Target, a putative mercuric reductase from Gammaproteobacteria (possibly one domain of it): MSTLKITGMTCDSCAVHVKDALEKVPGVQSADVSYAKGSAKLAIEVGTSPDALTAAVAGLGYRATLADAPSVSTPGGLLDQDARSAGQKRQDG

Starting design, a 65-residue minibinder: SPPMSPRERMLIRIMIIASEIGINHMEADLRRLRRRGRRARREIRAVERQLRRVKRRKRELLRLL

Predicted structure:
């Protein structure tokens, strides 16, 4: 389970929009968004991109940060998490 | 700077998809709010401002692709 901290939501329906956008990110199984807490609890697959999560929230015009340590930041454990990173696994986007 | 990486391109596409979702929801919100008349004027203006901002950003993101 991962938690995103979200700022900029201005109405109750914003939480529904955020849930919808997050659930379209590859690797996201479900999102439980709380307007009152300004956060989302996510069920995500291993290897889900933290930047993709924050990008989805940014597309709606809000800001998000991951509140807990991302699983993909483990040193040395998953040097080549996705072969799709084209062999430039040195943190370059 | 260097050409856009595949990862940056993926993030831009995610932002565009999210923008489309947000635009659709805000347009539905406006239809409901406008039926409430002037009691919702402040909310209508706020949604309209955000809708314009998100539409502009979506347009700029599409230009990057």
């Amino acid at each position: 389970m991962s938690t995103l901290k979200i700022t900029g939501m201005t109405c109750d329906s914003c939480a529904v929009h955020v849930k919808d956008a997050l659930e379209k990110v590859p690797g996201v199984q479900s999102a439980d968004v709380s307007y009152a807490k300004g956060s989302a609890k996510l069920a995500i697959e291993v290897g889900t991109s933290p930047d993709a999560l924050t990008a989805a929230v940014a597309g709606l015009g809000y800001r998000a940060t991951l509140a807990d340590a991302p699983s993909v930041s483990t040193p040395g454990g998953l040097l080549d998490q996705d072969a799709r990173s084209a062999g430039q696994k040195r943190q370059d986007g | 700077s260097p050409p856009m990486s595949p990862r940056e391109r993926m993030l831009i596409r995610i932002m565009i998809i999210a923008s489309e979702i947000g635009i659709n929801h805000m347009e539905a919100d406006l239809r409901r709010l406008r039926r409430r008349g002037r009691r919702a004027r402040r909310e209508i203006r706020a949604v309209e401002r955000q809708l314009r901002r998100v539409k502009r950003r979506k347009r700029e993101l599409l230009r990057l692709l």

The site is a mostly helical face of the target, where A21, A52, A55, A56, A58, G59 and L60 lie alongside the polar S13, H17, D20, K24 and D51 and the loop residues V25, G61 and Y62. The binder lays its first helix across this face and reaches the target's backbone from its second. All structures and outcomes here are computed predictions, and none comes from an experiment. Each mutant is made from, and compared with, the template, meaning the best design so far.

Once E to S at position 8 is in the sequence, affinity is predicted to be essentially unchanged. Neither side chain at this first-helix position keeps a steady contact with the target, which probably explains the tolerance. The hydrogen bond from binder S19 to the backbone of target G59 disappears at no evident cost. The starting design remains the template.

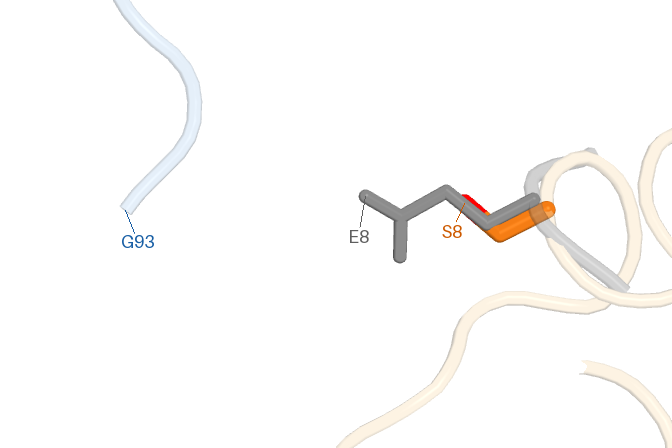
E to S at position 8 with target G93, showing the old side chain in gray, the new one in orange and the target in blue. In every panel, a dashed line is a polar contact in that particular model; a bond that most other predictions lack is treated as absent in the text.

After M to R at position 15, the binder is expected to hold the target more loosely than the template does. Methionine rests against target A55 and A58, whereas arginine reaches only A55. The pose shifts, and binder L11 loses its own contact with A55. A charged group seems a poor match for this alanine surface, and M15 stays.

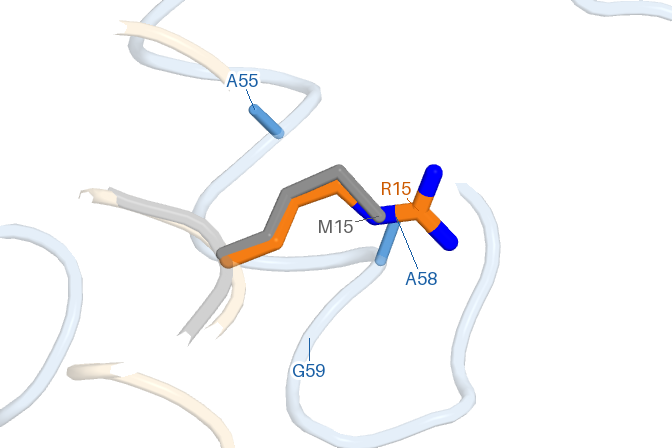
M to R at position 15 with target A55, A58 and G59, the old binder laid onto the new pose.

In terms of predicted binding, L to T at position 11 together with M to L at position 26 makes the binder far inferior to the template. Binder L11 covers target D51, A52 and A55, while M26 has no steady partner. The mutant cannot be placed reliably on the target. Losing the leucine is the likelier cause, but the pair does not isolate it, and both replacements are dropped.

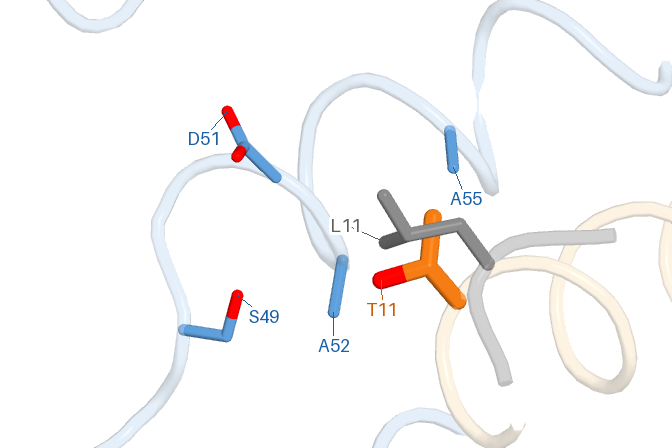
L to T at position 11 with target S49, D51, A52 and A55.

With G to Y at position 22, the modelled binder appears to bind much less tightly. The glycine, in the first helix, only grazes target L60, and with tyrosine no dependable bound arrangement emerges. There may simply be no room for a ring where the two proteins pass so close. Glycine stays.

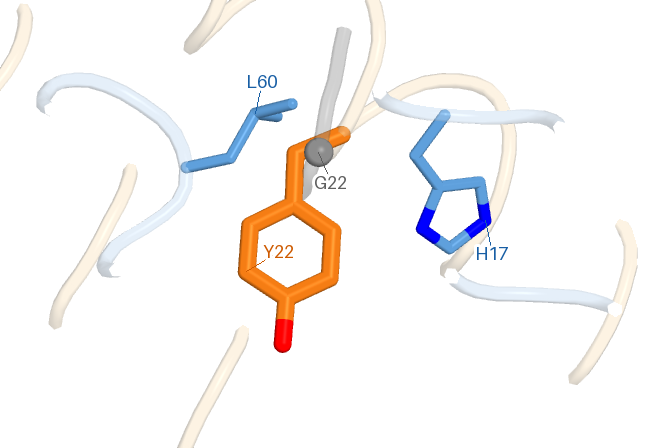
G to Y at position 22 with target H17 and L60.

Once R to S at position 7 and H to N at position 25 are in the sequence, computed affinity stays about the same. Serine gives up the salt bridge to target D51. Asparagine still leans on target H17 but lacks histidine's hydrogen bond to target D20. These polar links, toward opposite ends of the first helix, look dispensable, at least when removed together. The template is unchanged.

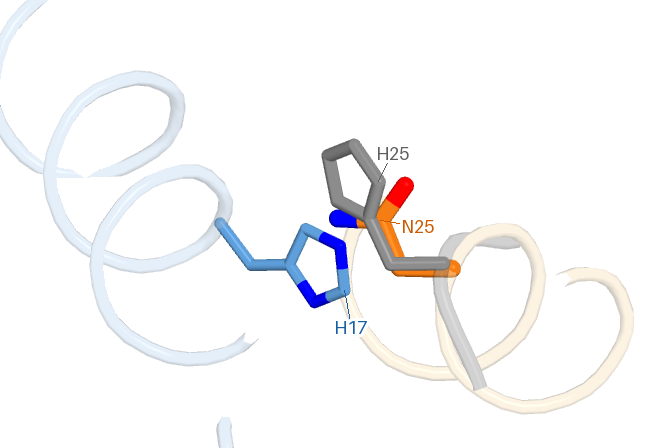
H to N at position 25 with target H17, the old binder laid onto the new pose.

After I to Y at position 14, the binder's predicted hold is looser than the template's. Isoleucine sits against target A52, A55 and A56. Tyrosine keeps A52 but trades the other two for target V25 and P26, suggesting that the long ring cannot settle on the alanine cluster. I14 is retained.

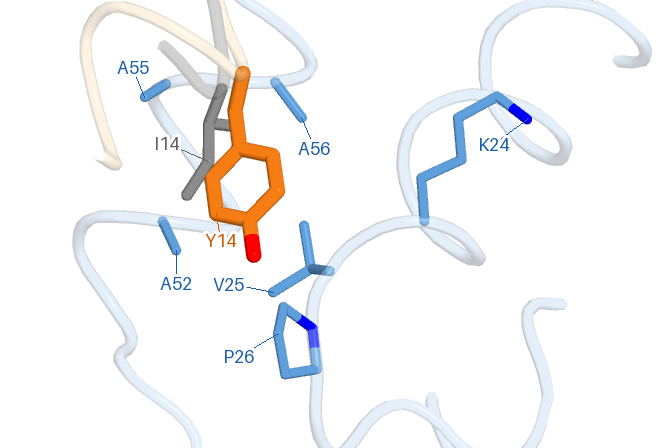
I to Y at position 14 with target K24, V25, P26, A52, A55 and A56.

For binding the target, L to E at position 11 is expected to make the binder inferior to the template. Glutamate still touches target D51 but loses leucine's contacts with A52 and A55. It also brings a negative charge close to that of D51, so repulsion plausibly adds to the loss of nonpolar packing. The replacement is discarded.

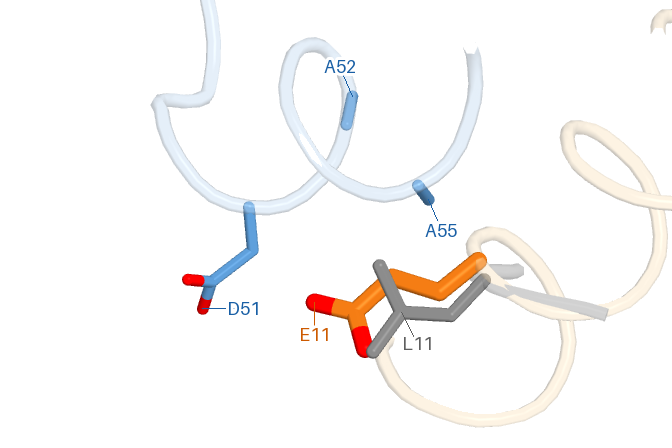
L to E at position 11 with target D51, A52 and A55.

With L to Y at position 11, the binder is predicted to bind less tightly. Tyrosine keeps target D51 and A52 and adds a hydrogen bond to target S49, but it misses A55, and binder R7 loses its salt bridge to D51. The position seems to suit leucine's nonpolar shape better than a side chain with a polar group, and leucine stays.

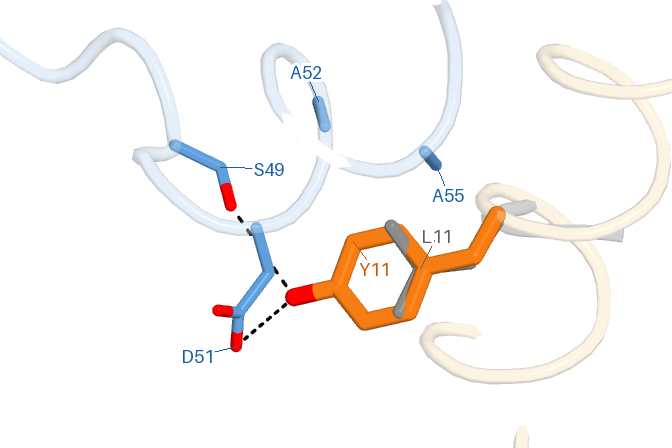
L to Y at position 11 with target S49, D51, A52 and A55.

Once L to T at position 11 and R to E at position 42 are in the sequence, predicted affinity is much lower. No trustworthy complex forms, so the new contacts are unknown. Binder R42, in the second helix, has no lasting target contact to lose. Both threonine mutants fail alike, which points to this short, polar side chain, although it is never tested alone. Neither replacement is kept.

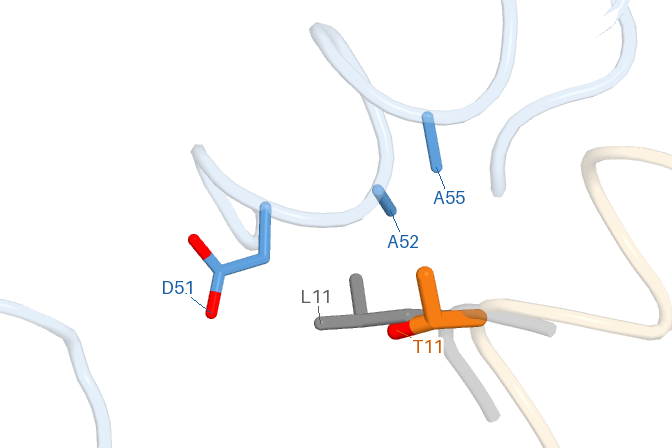
L to T at position 11 with target D51, A52 and A55.

After R to Y at position 7 and A to W at position 18, the modelled binder holds on more loosely than the template does. Y7 lies against target D51 and swaps the salt bridge for a hydrogen bond. W18 adds target A21 and K24 to alanine's contacts with A56 and G59. However, the pose shifts: binder L11 leaves target A52 and A55, and binder I14 leaves A52. The bulky tryptophan may lever the helix out of place, though its effect cannot be separated from the tyrosine's. Both are dropped.

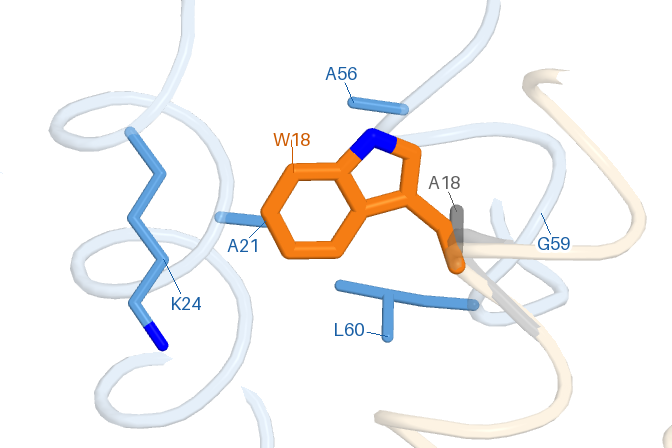
A to W at position 18 with target A21, K24, A56, G59 and L60, the old binder laid onto the new pose.

In terms of computed binding, I to M at position 14 leaves the binder far inferior to the template. Isoleucine's fit against target A52, A55 and A56 gives way to an uncertain placement of the whole binder. Methionine is also hydrophobic, so isoleucine's compact, branched shape probably matters as well as its chemistry. The template keeps I14.

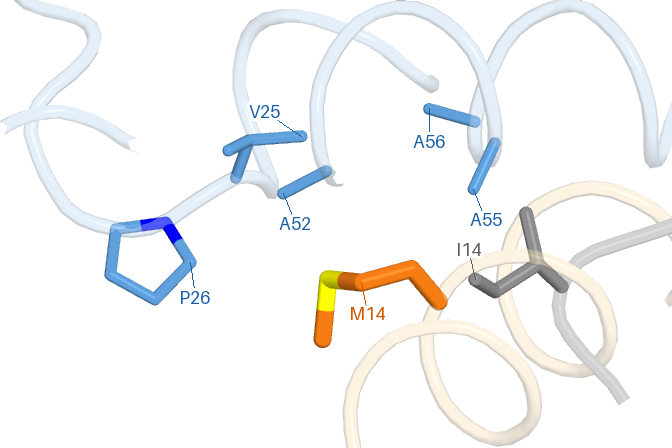
I to M at position 14 with target V25, P26, A52, A55 and A56.

With Q to H at position 50, the binder is predicted to bind more tightly. From the second helix, histidine preserves glutamine's hydrogen bond to the backbone of target L60, and it also lies against target Y62 and hydrogen bonds to it. A polar ring can do both jobs, which likely explains the gain. This mutant becomes the template.

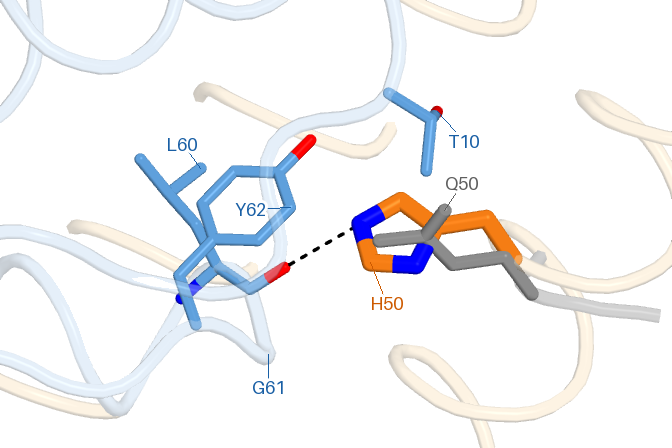
Q to H at position 50 with target T10, L60, G61 and Y62.

Once A to L at position 18 is in the sequence, affinity is expected to fall sharply. Alanine fits against target A56 and G59, while the leucine mutant finds no convincing position on the target. Together with the tryptophan mutant, this suggests a preference for a small side chain, although size alone does not explain why leucine costs more. Alanine stays.

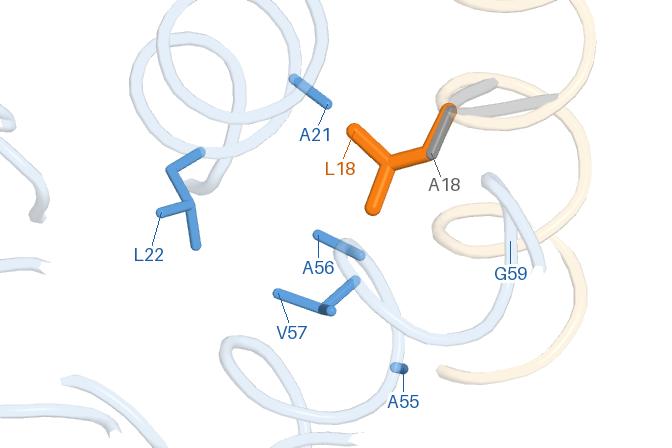
A to L at position 18 with target A21, L22, A55, A56, V57 and G59, the mutant laid onto the earlier design's pose.

After I to P at position 14, the computed hold on the target is far looser than the template's. No reliable complex remains to compare with isoleucine's packing on target A52, A55 and A56. Proline lacks both that side chain's shape and the backbone NH that a helix uses for hydrogen bonding, so it may disturb contact and helix alike. It is not carried forward.

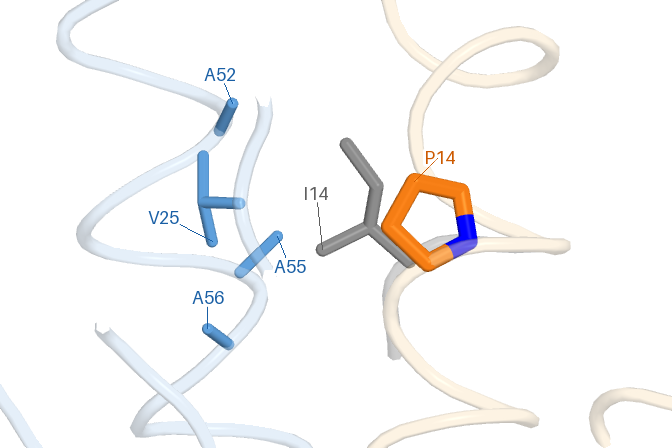
I to P at position 14 with target V25, A52, A55 and A56, the mutant laid onto the earlier design's pose.

In terms of predicted binding, M to D at position 10 with S to A at position 19 makes the binder superior to the template. Position 10 has no steady target contact before or after. A19 gives up serine's hydrogen bond to the backbone of target G59 and merely brushes that residue. The contacts do not explain the gain. Alanine's preference for helices could contribute, but neither replacement can be credited alone. Both enter the template.

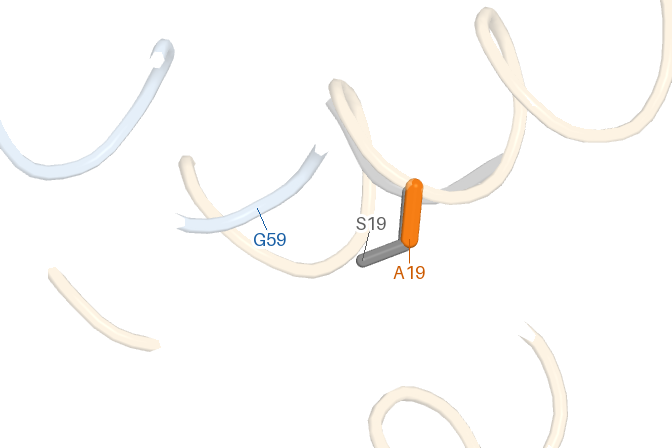
S to A at position 19 with target G59.

With H to G at position 25, the modelled binder appears to bind more tightly. Histidine rests on target H17 and hydrogen bonds to target D20, whereas glycine makes only faint contact with H17. Lost contacts do not account for an improvement. Perhaps removing the side chain lets the helix settle in a way that histidine and asparagine do not. G25 joins the template.

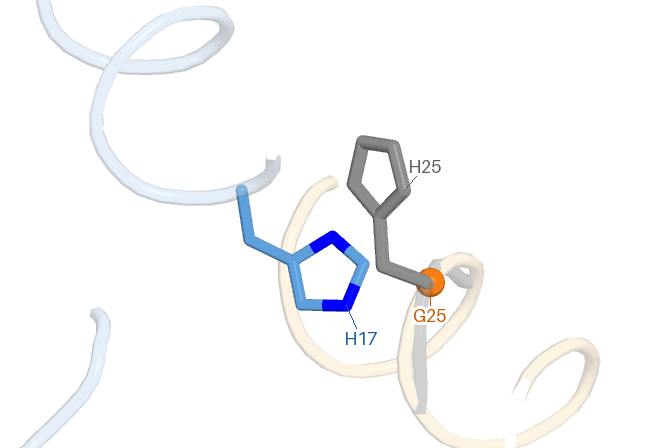
H to G at position 25 with target H17, the old binder laid onto the new pose.

Once R to A at position 41 is in the sequence, expected affinity is about the same. Neither residue at this second-helix position engages the target consistently, so the charge presumably matters little to the interface. The template keeps R41.

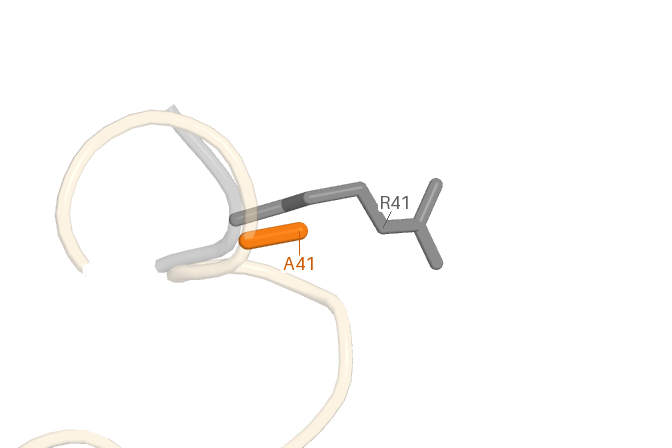
R to A at position 41, with no target residue close enough to be drawn.

After R to I at position 57, the binder is predicted to hold on more tightly than the template does. Arginine, in the second helix, hydrogen bonds to the backbone of target A58 but sits near the like charge of target R84. Isoleucine only skims target A58, G59 and G61. Relief from repulsion may outweigh the lost bond, and this mutant becomes the template.

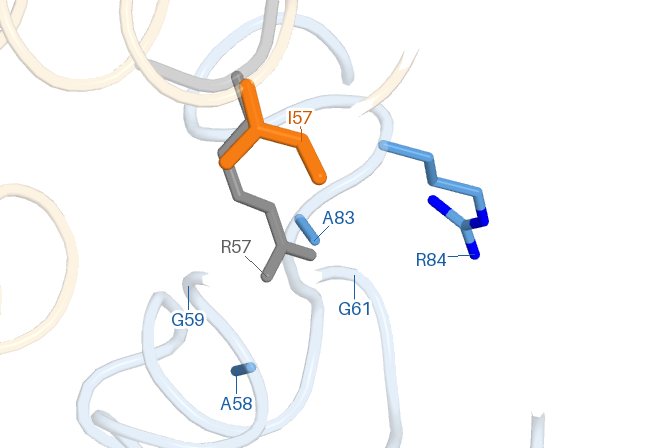
R to I at position 57 with target A58, G59, G61, A83 and R84.

In terms of computed binding, R to K at position 53 puts the binder on par with the template. Both second-helix side chains lie against target G61 and hydrogen bond to its backbone, so one long, positively charged donor apparently substitutes for the other. R53 is retained.

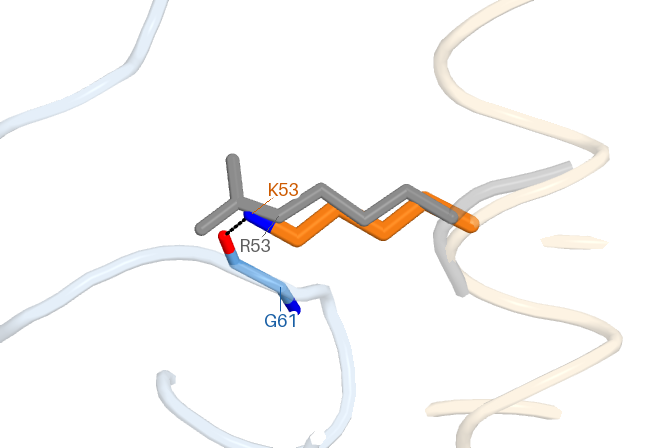
R to K at position 53 with target G61.

The best design overall carries M to D at position 10, S to A at position 19, H to G at position 25, Q to H at position 50 and R to I at position 57. It is predicted to bind far better than the starting design, with a confidently modelled interface.

Final design: SPPMSPRERDLIRIMIIAAEIGINGMEADLRRLRRRGRRARREIRAVERHLRRVKRIKRELLRLL

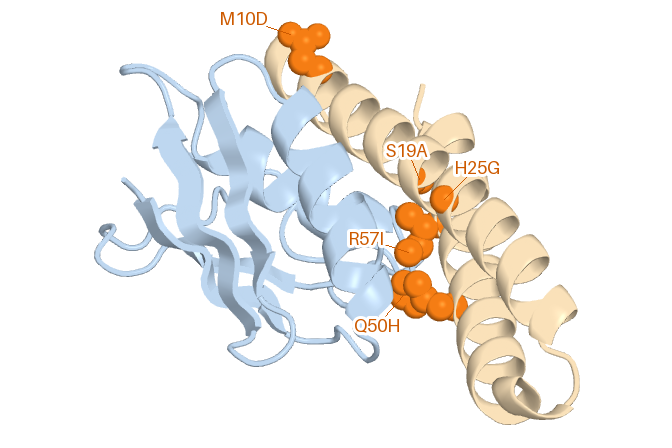
The whole final complex, with the target in pale blue, the binder in pale orange and the side chains that differ from the start as orange spheres.

The predictions favor a binder whose first helix fits nonpolar side chains closely to the target's alanine-rich face: leucine at 11 against D51 and A52, isoleucine at 14 against A52, A55 and A56, and methionine at 15 against A55 and A58. Small residues do best at binder positions 18, 22 and 25. Binder I21 also contacts target D20, A21 and K24, and binder D29 hydrogen bonds to target H17, though neither position is varied. The salt bridge from binder R7 seems optional.

On the second helix, the predictions favor histidine at 50, engaging target L60, G61 and Y62, and accept arginine or lysine at 53 for the backbone of target G61. Binder V54, also untested, rests on target L60, and uncharged isoleucine is preferred to arginine at 57. They argue against polar or charged side chains at binder positions 11 and 15, longer side chains or proline at 14, bulk at 18 and 22, and like charges beside target D51 or R84.